# Editing a nanobody against a Rhizobium DUF3077 protein

The target, a DUF3077 domain-containing protein from Rhizobium, or possibly one domain of it: MNQLRLRVAIASRWRISPANCGDVFAAPNQRCQSMTDNTTADTDNEQQRLADLAEIGDVDLSQFVPGTFGCHEAMHTASLMLDMTDDHLLQHPAILADPEFYRLAGNVHEALFALYQAIGEKHLAD

The starting binder, a 118-residue nanobody: QVQLQESGGGLVQAGGSLRLSCAASGYTGSFYYAGWYRQAPGKEREFVAAINSSGSTDYADSVKGRFTISRDNAKNTVYLQMNSLKPEDTAVYYCAALQFSGRWTVYWGQGTQVTVSS

The predicted pose of the binder on its target:
Amino acid sequence: MNQLRLRVAIASRWRISPANCGDVFAAPNQRCQSMTDNTTADTDNEQQRLADLAEIGDVDLSQFVPGTFGCHEAMHTASLMLDMTDDHLLQHPAILADPEFYRLAGNVHEALFALYQAIGEKHLAD
Amino acid sequence: QVQLQESGGGLVQAGGSLRLSCAASGYTGSFYYAGWYRQAPGKEREFVAAINSSGSTDYADSVKGRFTISRDNAKNTVYLQMNSLKPEDTAVYYCAALQFSGRWTVYWGQGTQVTVSS
């Protein structure tokens, strides 16, 4: 019984992978394909980020940078959201039965995985 | 002013057990996220275990299966049960807590010494 309470979502299920972005193939890199599609949405997103940052007020951000306890909580939360998305959306019969729902849930999972990887790469660097 | 106070440290033989407690004073809310770090002489402070508000836990690989983190929200206290202790577990153990009460705040305790003799 205690084994279920000791299961660690970060360590047991979602791994921080080495970056393979330096693929020597000349094939189009999916990350590079979006560089020519700059939109006002990117500018609006950055403006919203700065507004949200100002709204949290007098927070000691040095407690939340990669390698800190605050960042560890963010990484832990991202892993739990990945578990929930996989277990409760991507495996859900209502999602599986509808190609559009499945595609959209897959996009959500892919974005969460990218966020988890980005946090983990910086947080666990050393 | 909010303060975290660790207790339960001490000297113990290898293979023994200790239970650490971390109690908040001057704090009226519940811990949002709480954890334990440790620092051995000449080493950097390292992550040991953490627990969130829903009871989800995370552990360093070196302590999995031996240490158990838990919380008592009514007492605003977090615990670390340390079993099968090894000399390499010797360190000062620090409690950390993350709270949201209008703003995100991280608190650290003063530390409690754990010494495991062979």
């Amino acid at each position: 019984m205690n084994q279920l309470r000791l299961r660690v979502a970060i360590a047991s299920r979602w791994r921080i992978s080495p970056a393979n972005c330096g693929d020597v193939f000349a094939a189009p890199n999916q990350r590079c394909q979006s560089m020519t599609d700059n939109t006002t949405a990117d500018t609006d997103n950055e403006q919203q980020r700065l507004a949200d940052l100002a709204e949290i007020g007098d927070v000691d951000l040095s407690q939340f940078v990669p390698g800190t306890f605050g960042c560890h909580e963010a990484m832990h939360t991202a892993s739990l959201m990945l578990d929930m998305t996989d277990d409760h959306l991507l495996q859900h019969p209502a999602i599986l039965a509808d190609p559009e729902f499945y595609r959209l849930a897959g996009n959500v999972h892919e974005a969460l995985f990218a966020l988890y990887q980005a946090i983990g790469e910086k947080h666990l660097a050393d | 002013q909010v303060q975290l106070q660790e207790s339960g440290g001490g000297l113990v033989q290898a293979g023994g057990s200790l239970r650490l407690s971390c109690a908040a004073s001057g704090y009226t809310g519940s811990f949002y996220y709480a954890g334990w770090y440790r620092q051995a002489p000449g080493k950097e402070r390292e992550f040991v275990a953490a627990i969130n508000s829903s009871g989800s836990t995370d552990y360093a690989d070196s302590v999995k299966g031996r240490f158990t983190i838990s919380r008592d929200n009514a007492k605003n206290t977090v615990y670390l049960q340390m079993n099968s202790l090894k000399p390499e577990d010797t360190a000062v153990y620090y409690c950390a807590a993350l709270q949201f009460s209008g703003r995100w705040t991280v608190y650290w305790g003063q530390g409690t010494q754990v010494t495991v003799s062979s």

The site is mostly helical. The target's F69, H72, E73, H76 and L80 face the binder's CDR1 and CDR2 loops and nearby framework, while the binder's CDR3 also reaches the target's V59, Q63 and F64. Numbering is sequential along each chain, not an antibody scheme, and every edit is to the binder. All structures and effects here are inferred by computation, and none is measured.

1. Y32F and Y33L change neighbouring CDR1 tyrosines. Y32 rests against the target's E73, while Y33 touches the target's F69, E73 and H76 and hydrogen-bonds to H76. Predicted affinity for this variant goes down sharply, and no reliable pose emerges. Both hydroxyls and one aromatic ring disappear together, so neither edit can be blamed alone. The starting design remains the running best.

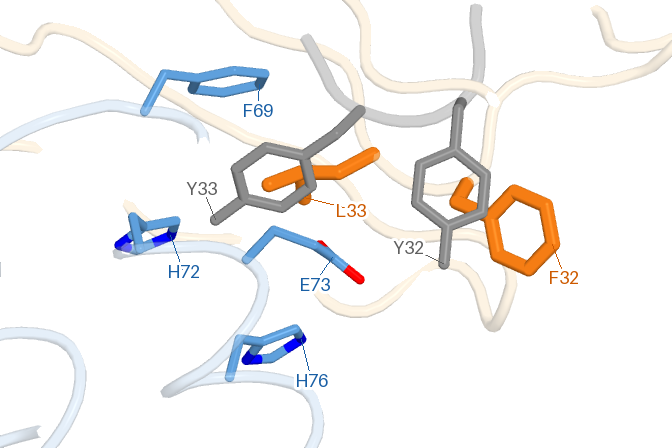
Y32F and Y33L near the target's F69, H72, E73 and H76, with old side chains in gray, new ones in orange and target residues in blue. Dashes in these pictures mark polar contacts in a single prediction; a bond that most other predictions lack is treated as absent in the text.

2. L98I and T105S both sit in CDR3. L98 lies against the target's F64 and E73, and T105 has no lasting contact. The predicted affinity is an improvement over the running best. I98 touches the target's F69 and E73, S105 stays largely free, and the binder's D58 gains contacts with the target's I10 and A11. Isoleucine's branching may suit the surface beside F69, though the two edits cannot be separated. Both are carried forward.

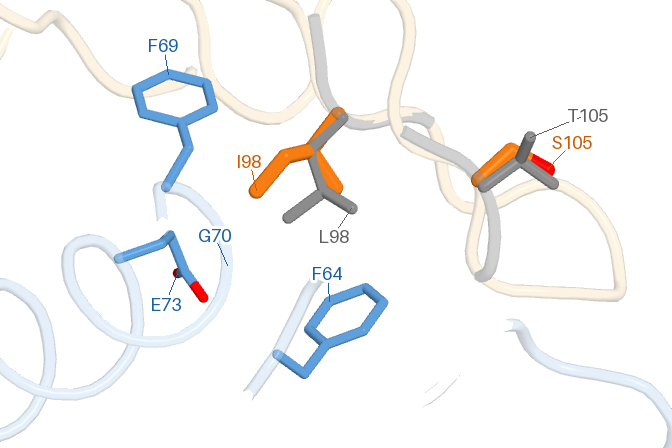
L98I and T105S, with the target's F64, F69, G70 and E73.

3. F31L shrinks a CDR1 residue that makes no consistent contact with the target. Under this variant, the interaction is predicted to be essentially unaffected. L31 is just as detached, which probably explains the result. The binder's D58 loses its contacts with the target's I10 and A11 at no apparent cost. The edit is not kept.

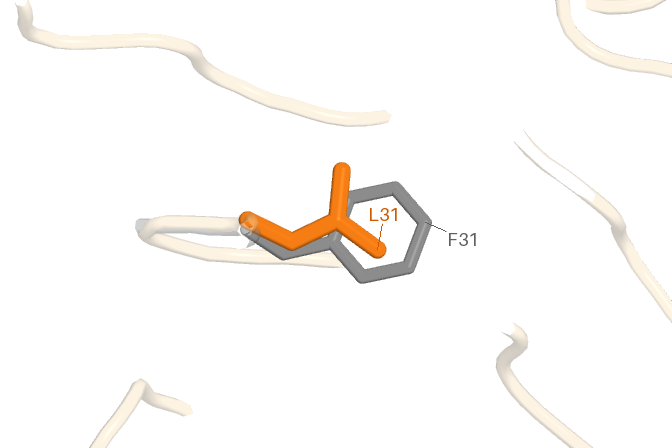
F31L, with no target residue close enough to draw.

4. Y33L, by itself, replaces the tyrosine that spans the target's F69, E73 and H76. When introduced into this binder, it is predicted to impair binding severely. The complex has no dependable pose, so this edit is damaging even without Y32F. Leucine is hydrophobic but offers neither a flat ring nor a hydroxyl for the target's H76, and the site likely needs one or both. Y33 stays.

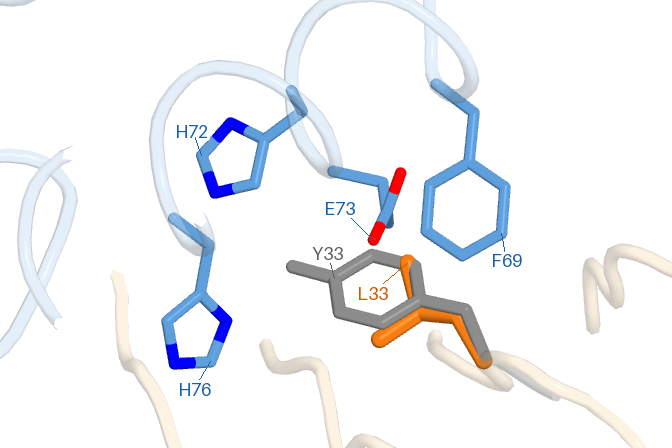
Y33L, with the variant laid onto the earlier design's pose, beside the target's F69, H72, E73 and H76.

5. N52H edits a CDR2 asparagine that only grazes the target's L80. Modelling it suggests better binding. H52 now packs against that leucine, and the binder's W108 regains a hydrogen bond to the target's Q63 seen in the starting design. The larger imidazole ring probably covers hydrophobic surface that asparagine leaves exposed, while remaining polar enough to face water. N52H joins the running best.

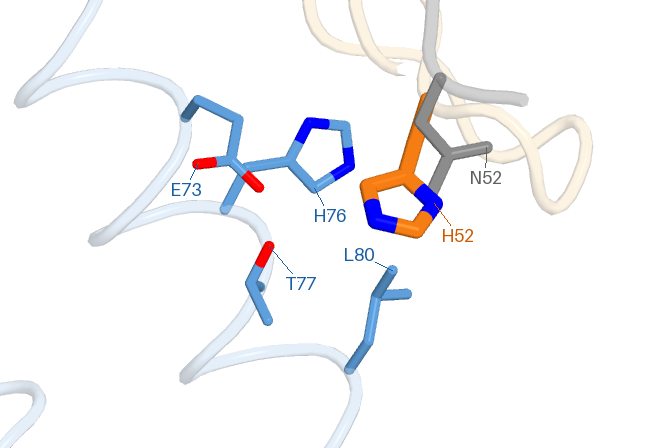
N52H, with the target's E73, H76, T77 and L80.

6. F31L returns, now alongside H52, with F31 still clear of the target. Predicted affinity stays about the same. L31 again finds no regular partner, suggesting that the choice between these two hydrophobic residues matters little here. The running best keeps F31.

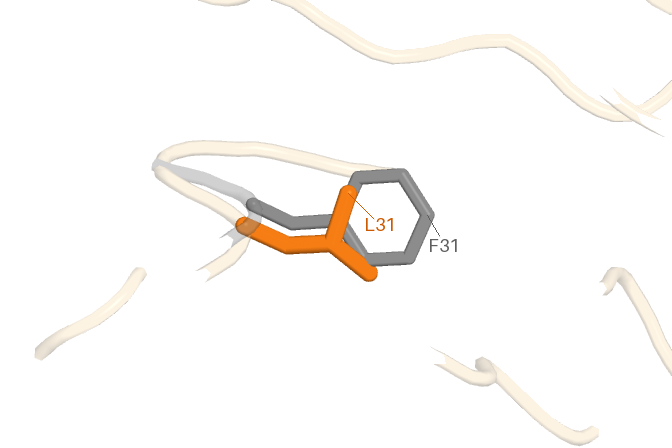
F31L, with the old binder laid onto the new pose and no target residue near enough to show.

7. G102P replaces a CDR3 glycine that has no stable contact with the target. The computed affinity improves on the running best. P102 does not engage the target either, although the binder's Y32 gains a hydrogen bond to the target's T77. Direct contacts at the edited position cannot explain the gain. Proline restricts the backbone where glycine is very flexible, so it may hold the loop in a useful shape. G102P is carried forward.

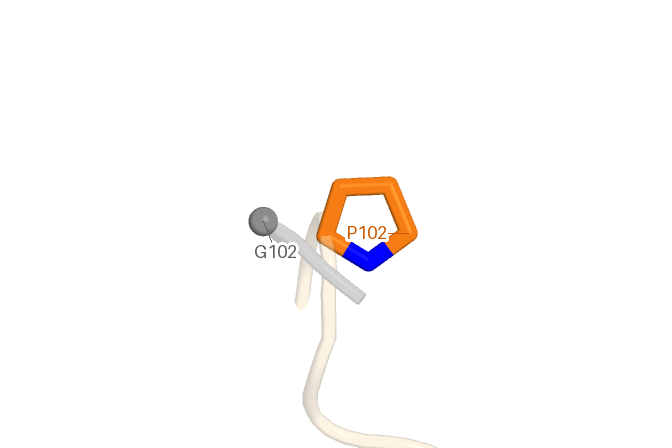
G102P, with the old binder laid onto the new pose and no target residue within drawing range.

8. Y33L is paired with S105G. Y33 bridges the target's F69, E73 and H76, while S105 by now brushes the target's F64. Under this variant, the interaction is predicted to be strongly disfavoured, and no convincing pose forms. Y33L alone does much the same in design 4, so little can be learned about the glycine, except that it provides no rescue. Neither edit is kept.

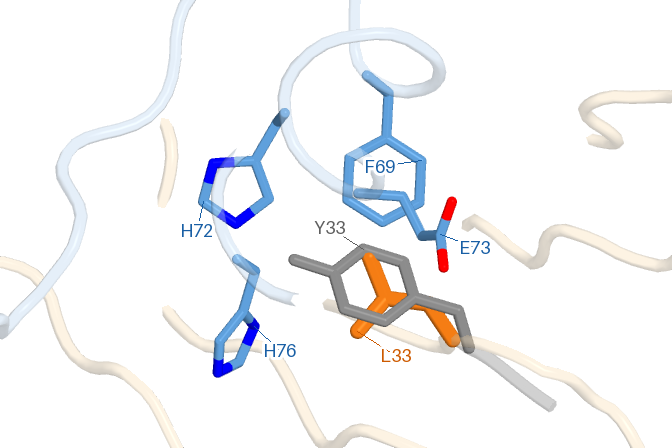
Y33L beside the target's F69, H72, E73 and H76.

9. Y33T puts a short, hydroxyl-bearing side chain in place of the tyrosine that hydrogen-bonds to the target's H76. It is expected to impair binding greatly. T33 still touches the target's F69 and E73 and hydrogen-bonds to E73, but no longer reaches H76. The binder's H52 picks up the target's H76 and T77, and its A50 meets F69, while its Y32 loses hydrogen bonds to E73 and T77. These rearrangements apparently cannot replace a long ring with a hydroxyl at its tip. Y33 is retained.

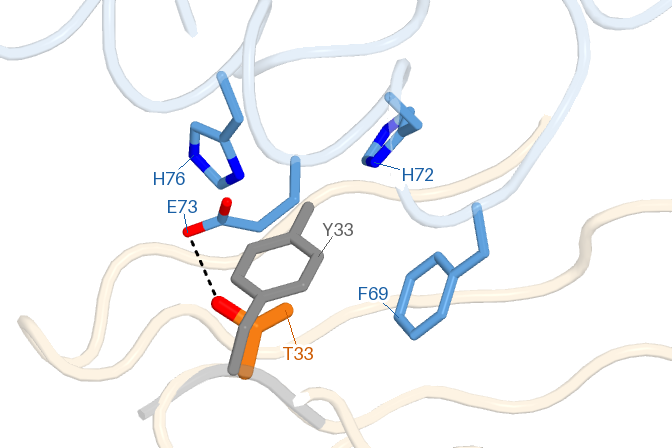
Y33T, with the target's F69, H72, E73 and H76.

10. D58L edits the binder's CDR2 aspartate, which touches the target's I10 and hydrogen-bonds to H72 and the backbone of A11. Modelling suggests poorer binding. L58 lies against the target's I10 and H76 but forms neither bond. Elsewhere, the binder's Y32 loses its bond to the target's T77, and its V106 backbone gains one to Q63. Leucine is close to aspartate in shape, so the missing carboxylate is the likely cause. The edit is dropped.

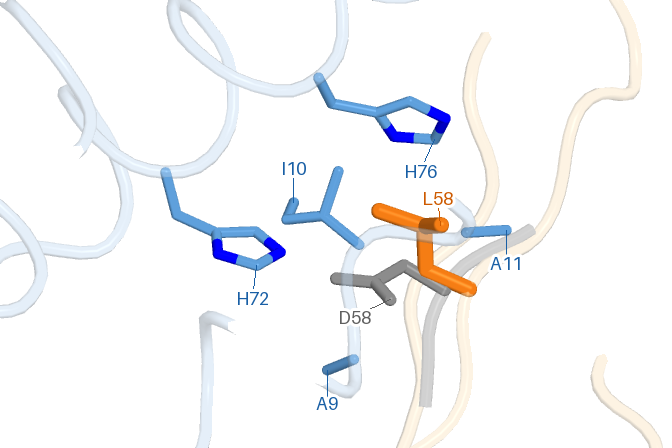
The binder's D58L, with the target's A9, I10, A11, H72 and H76.

11. S56W enlarges a CDR2 serine that hydrogen-bonds to the target's H76 and touches L80. Predicted affinity falls steeply. W56 keeps the L80 contact but loses the bond to H76, and new hydrogen bonds between CDR3 and the target's D58 and Q63 do not compensate. The lost hydroxyl, the added bulk or both may be responsible. S56 stays.

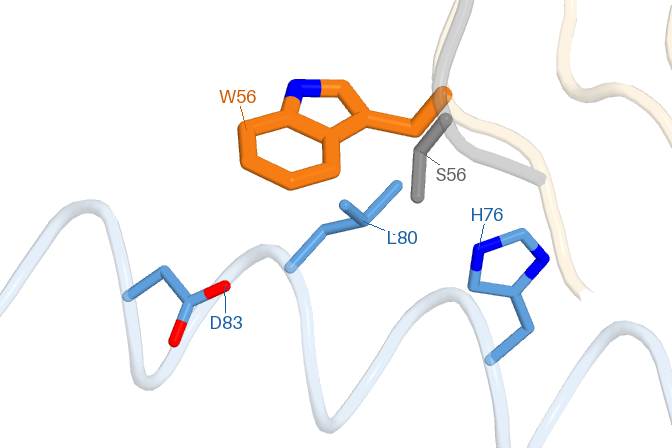
S56W, with the target's H76, L80 and D83.

12. Y33R and S105Q replace the tyrosine lying across the target's F69, E73 and H76 and the serine skimming its F64. The predicted affinity is a large decline from the running best, with no trustworthy pose. Arginine could in principle pair with the target's E73, but nothing here supports that. Losing the tyrosine is the likely problem, given the earlier designs, though S105Q may contribute. Both edits are discarded.

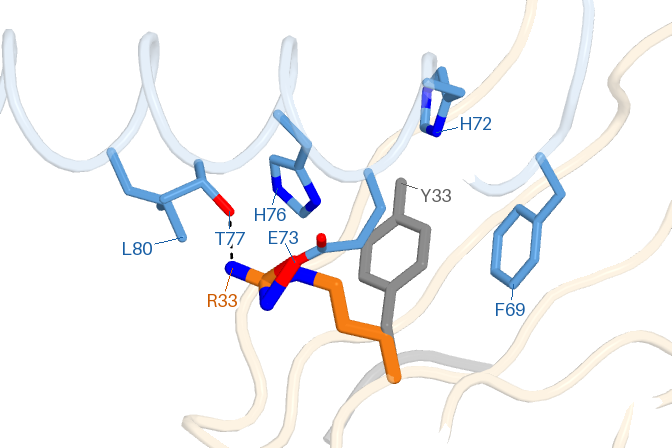
Y33R among the target's F69, H72, E73, H76, T77 and L80.

13. T57I and D58Y change adjacent CDR2 residues. T57 lightly touches the target's A11 and H76, while the binder's D58 contacts I10 and bonds to A11 and H72. Under this variant, the interaction is predicted to be disfavoured. I57 only grazes the target's H76, and Y58 rests on H72 without either of the aspartate's bonds, although the binder's Y33 gains one to H72. This fits a preference for the carboxylate, but T57I may share the blame. Neither edit is carried forward.

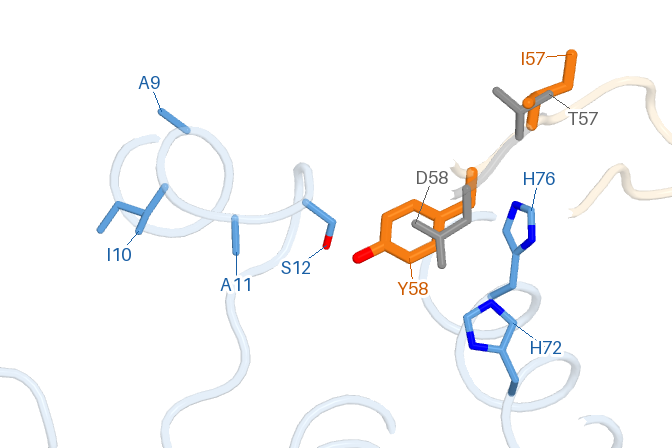
The binder's T57I and D58Y, with the target's I10, A11, H72 and H76 among the residues drawn.

14. W104T swaps the CDR3 tryptophan lying on the target's V59 and F64 for threonine. It is predicted to weaken binding substantially. T104 touches the same two residues, and the binder's Y32 loses its bond to the target's T77. Keeping the same partners need not mean covering the same area, and threonine probably buries far less of this hydrophobic patch than an indole ring does. W104 remains.

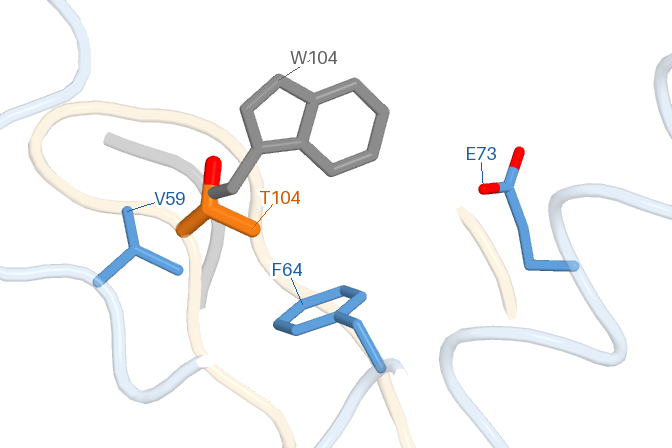
W104T, with the target's V59, F64 and E73.

15. S105W changes the neighbouring serine, which makes only glancing contact with the target's F64. Modelling points to poorer binding. W105 packs against the target's V59 and D60, and the binder's R103 forms a salt bridge with the target's D58, while the binder's own D58 loses touch with I10. These contacts do not readily explain the decline, though a second bulky ring may strain the loop. S105 is kept.

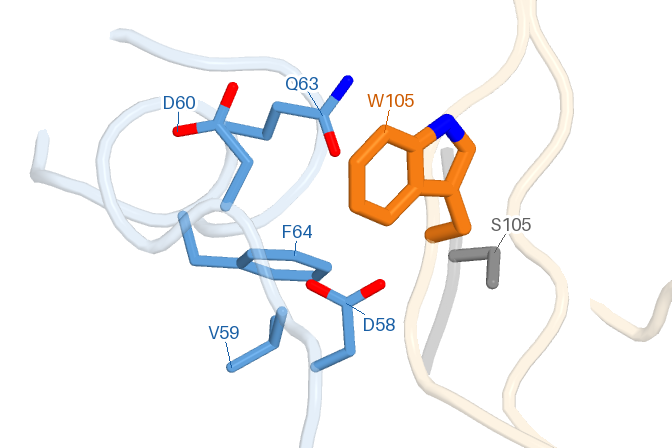
S105W, with the target's D58, V59, D60, Q63 and F64.

16. D58P replaces the binder aspartate that touches the target's I10 and bonds to A11 and H72. Predicted affinity goes down markedly. Like leucine, P58 touches the target's I10 and H76 and makes neither bond. The binder's Y32 loses its bond to the target's T77, and new ones from the binder's Y33, R103 and V106 do not offset the damage. Proline also lacks a backbone NH and may distort the local strand, which could explain why it fares worse than leucine. The edit is not kept.

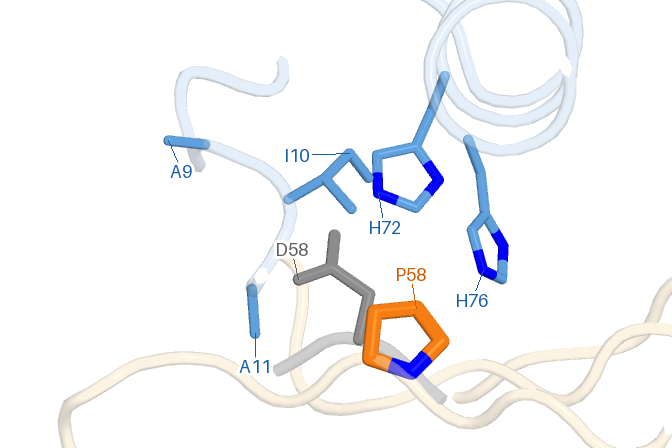
The binder's D58P, with the target's A9, I10, A11, H72 and H76.

The overall best is design 7, which carries N52H, L98I, G102P and T105S. It is predicted to bind far better than the starting nanobody, with moderate confidence in the modelled interface.

Its sequence: QVQLQESGGGLVQAGGSLRLSCAASGYTGSFYYAGWYRQAPGKEREFVAAIHSSGSTDYADSVKGRFTISRDNAKNTVYLQMNSLKPEDTAVYYCAAIQFSPRWSVYWGQGTQVTVSS

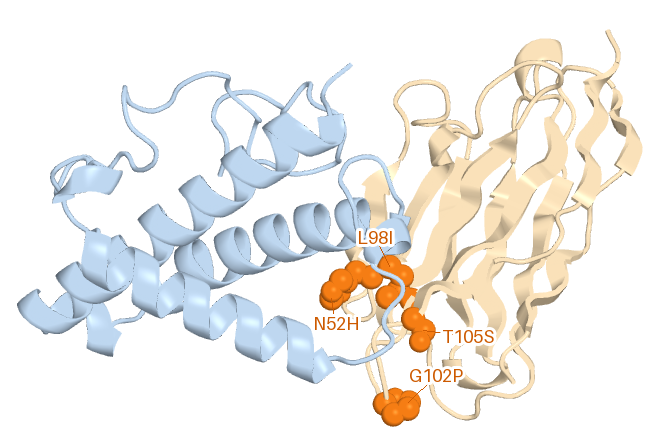
The whole final complex, with the target in pale blue, the binder in pale orange and the side chains that differ from the start as orange spheres.

The predictions favour two aromatic anchors on the binder: Y33 across the target's F69, E73 and H76, and W104 over its V59 and F64. Beside them, they favour short polar side chains in CDR2, with the binder's S56 bonding to the target's H76 and its D58 to H72 and the A11 backbone. The binder's Y32, Y37, F47, A96, V106 and W108 complete the interface, though none is tested alone.

The predicted gains come from modest changes around that core: histidine at binder position 52 against the target's L80, proline at 102, and isoleucine at 98 together with serine at 105. Position 31 accepts phenylalanine or leucine about equally. The predictions argue against replacing either anchor, putting tryptophan at 56 or 105, or giving up the binder's aspartate at 58, especially for proline, even when those changes create new contacts.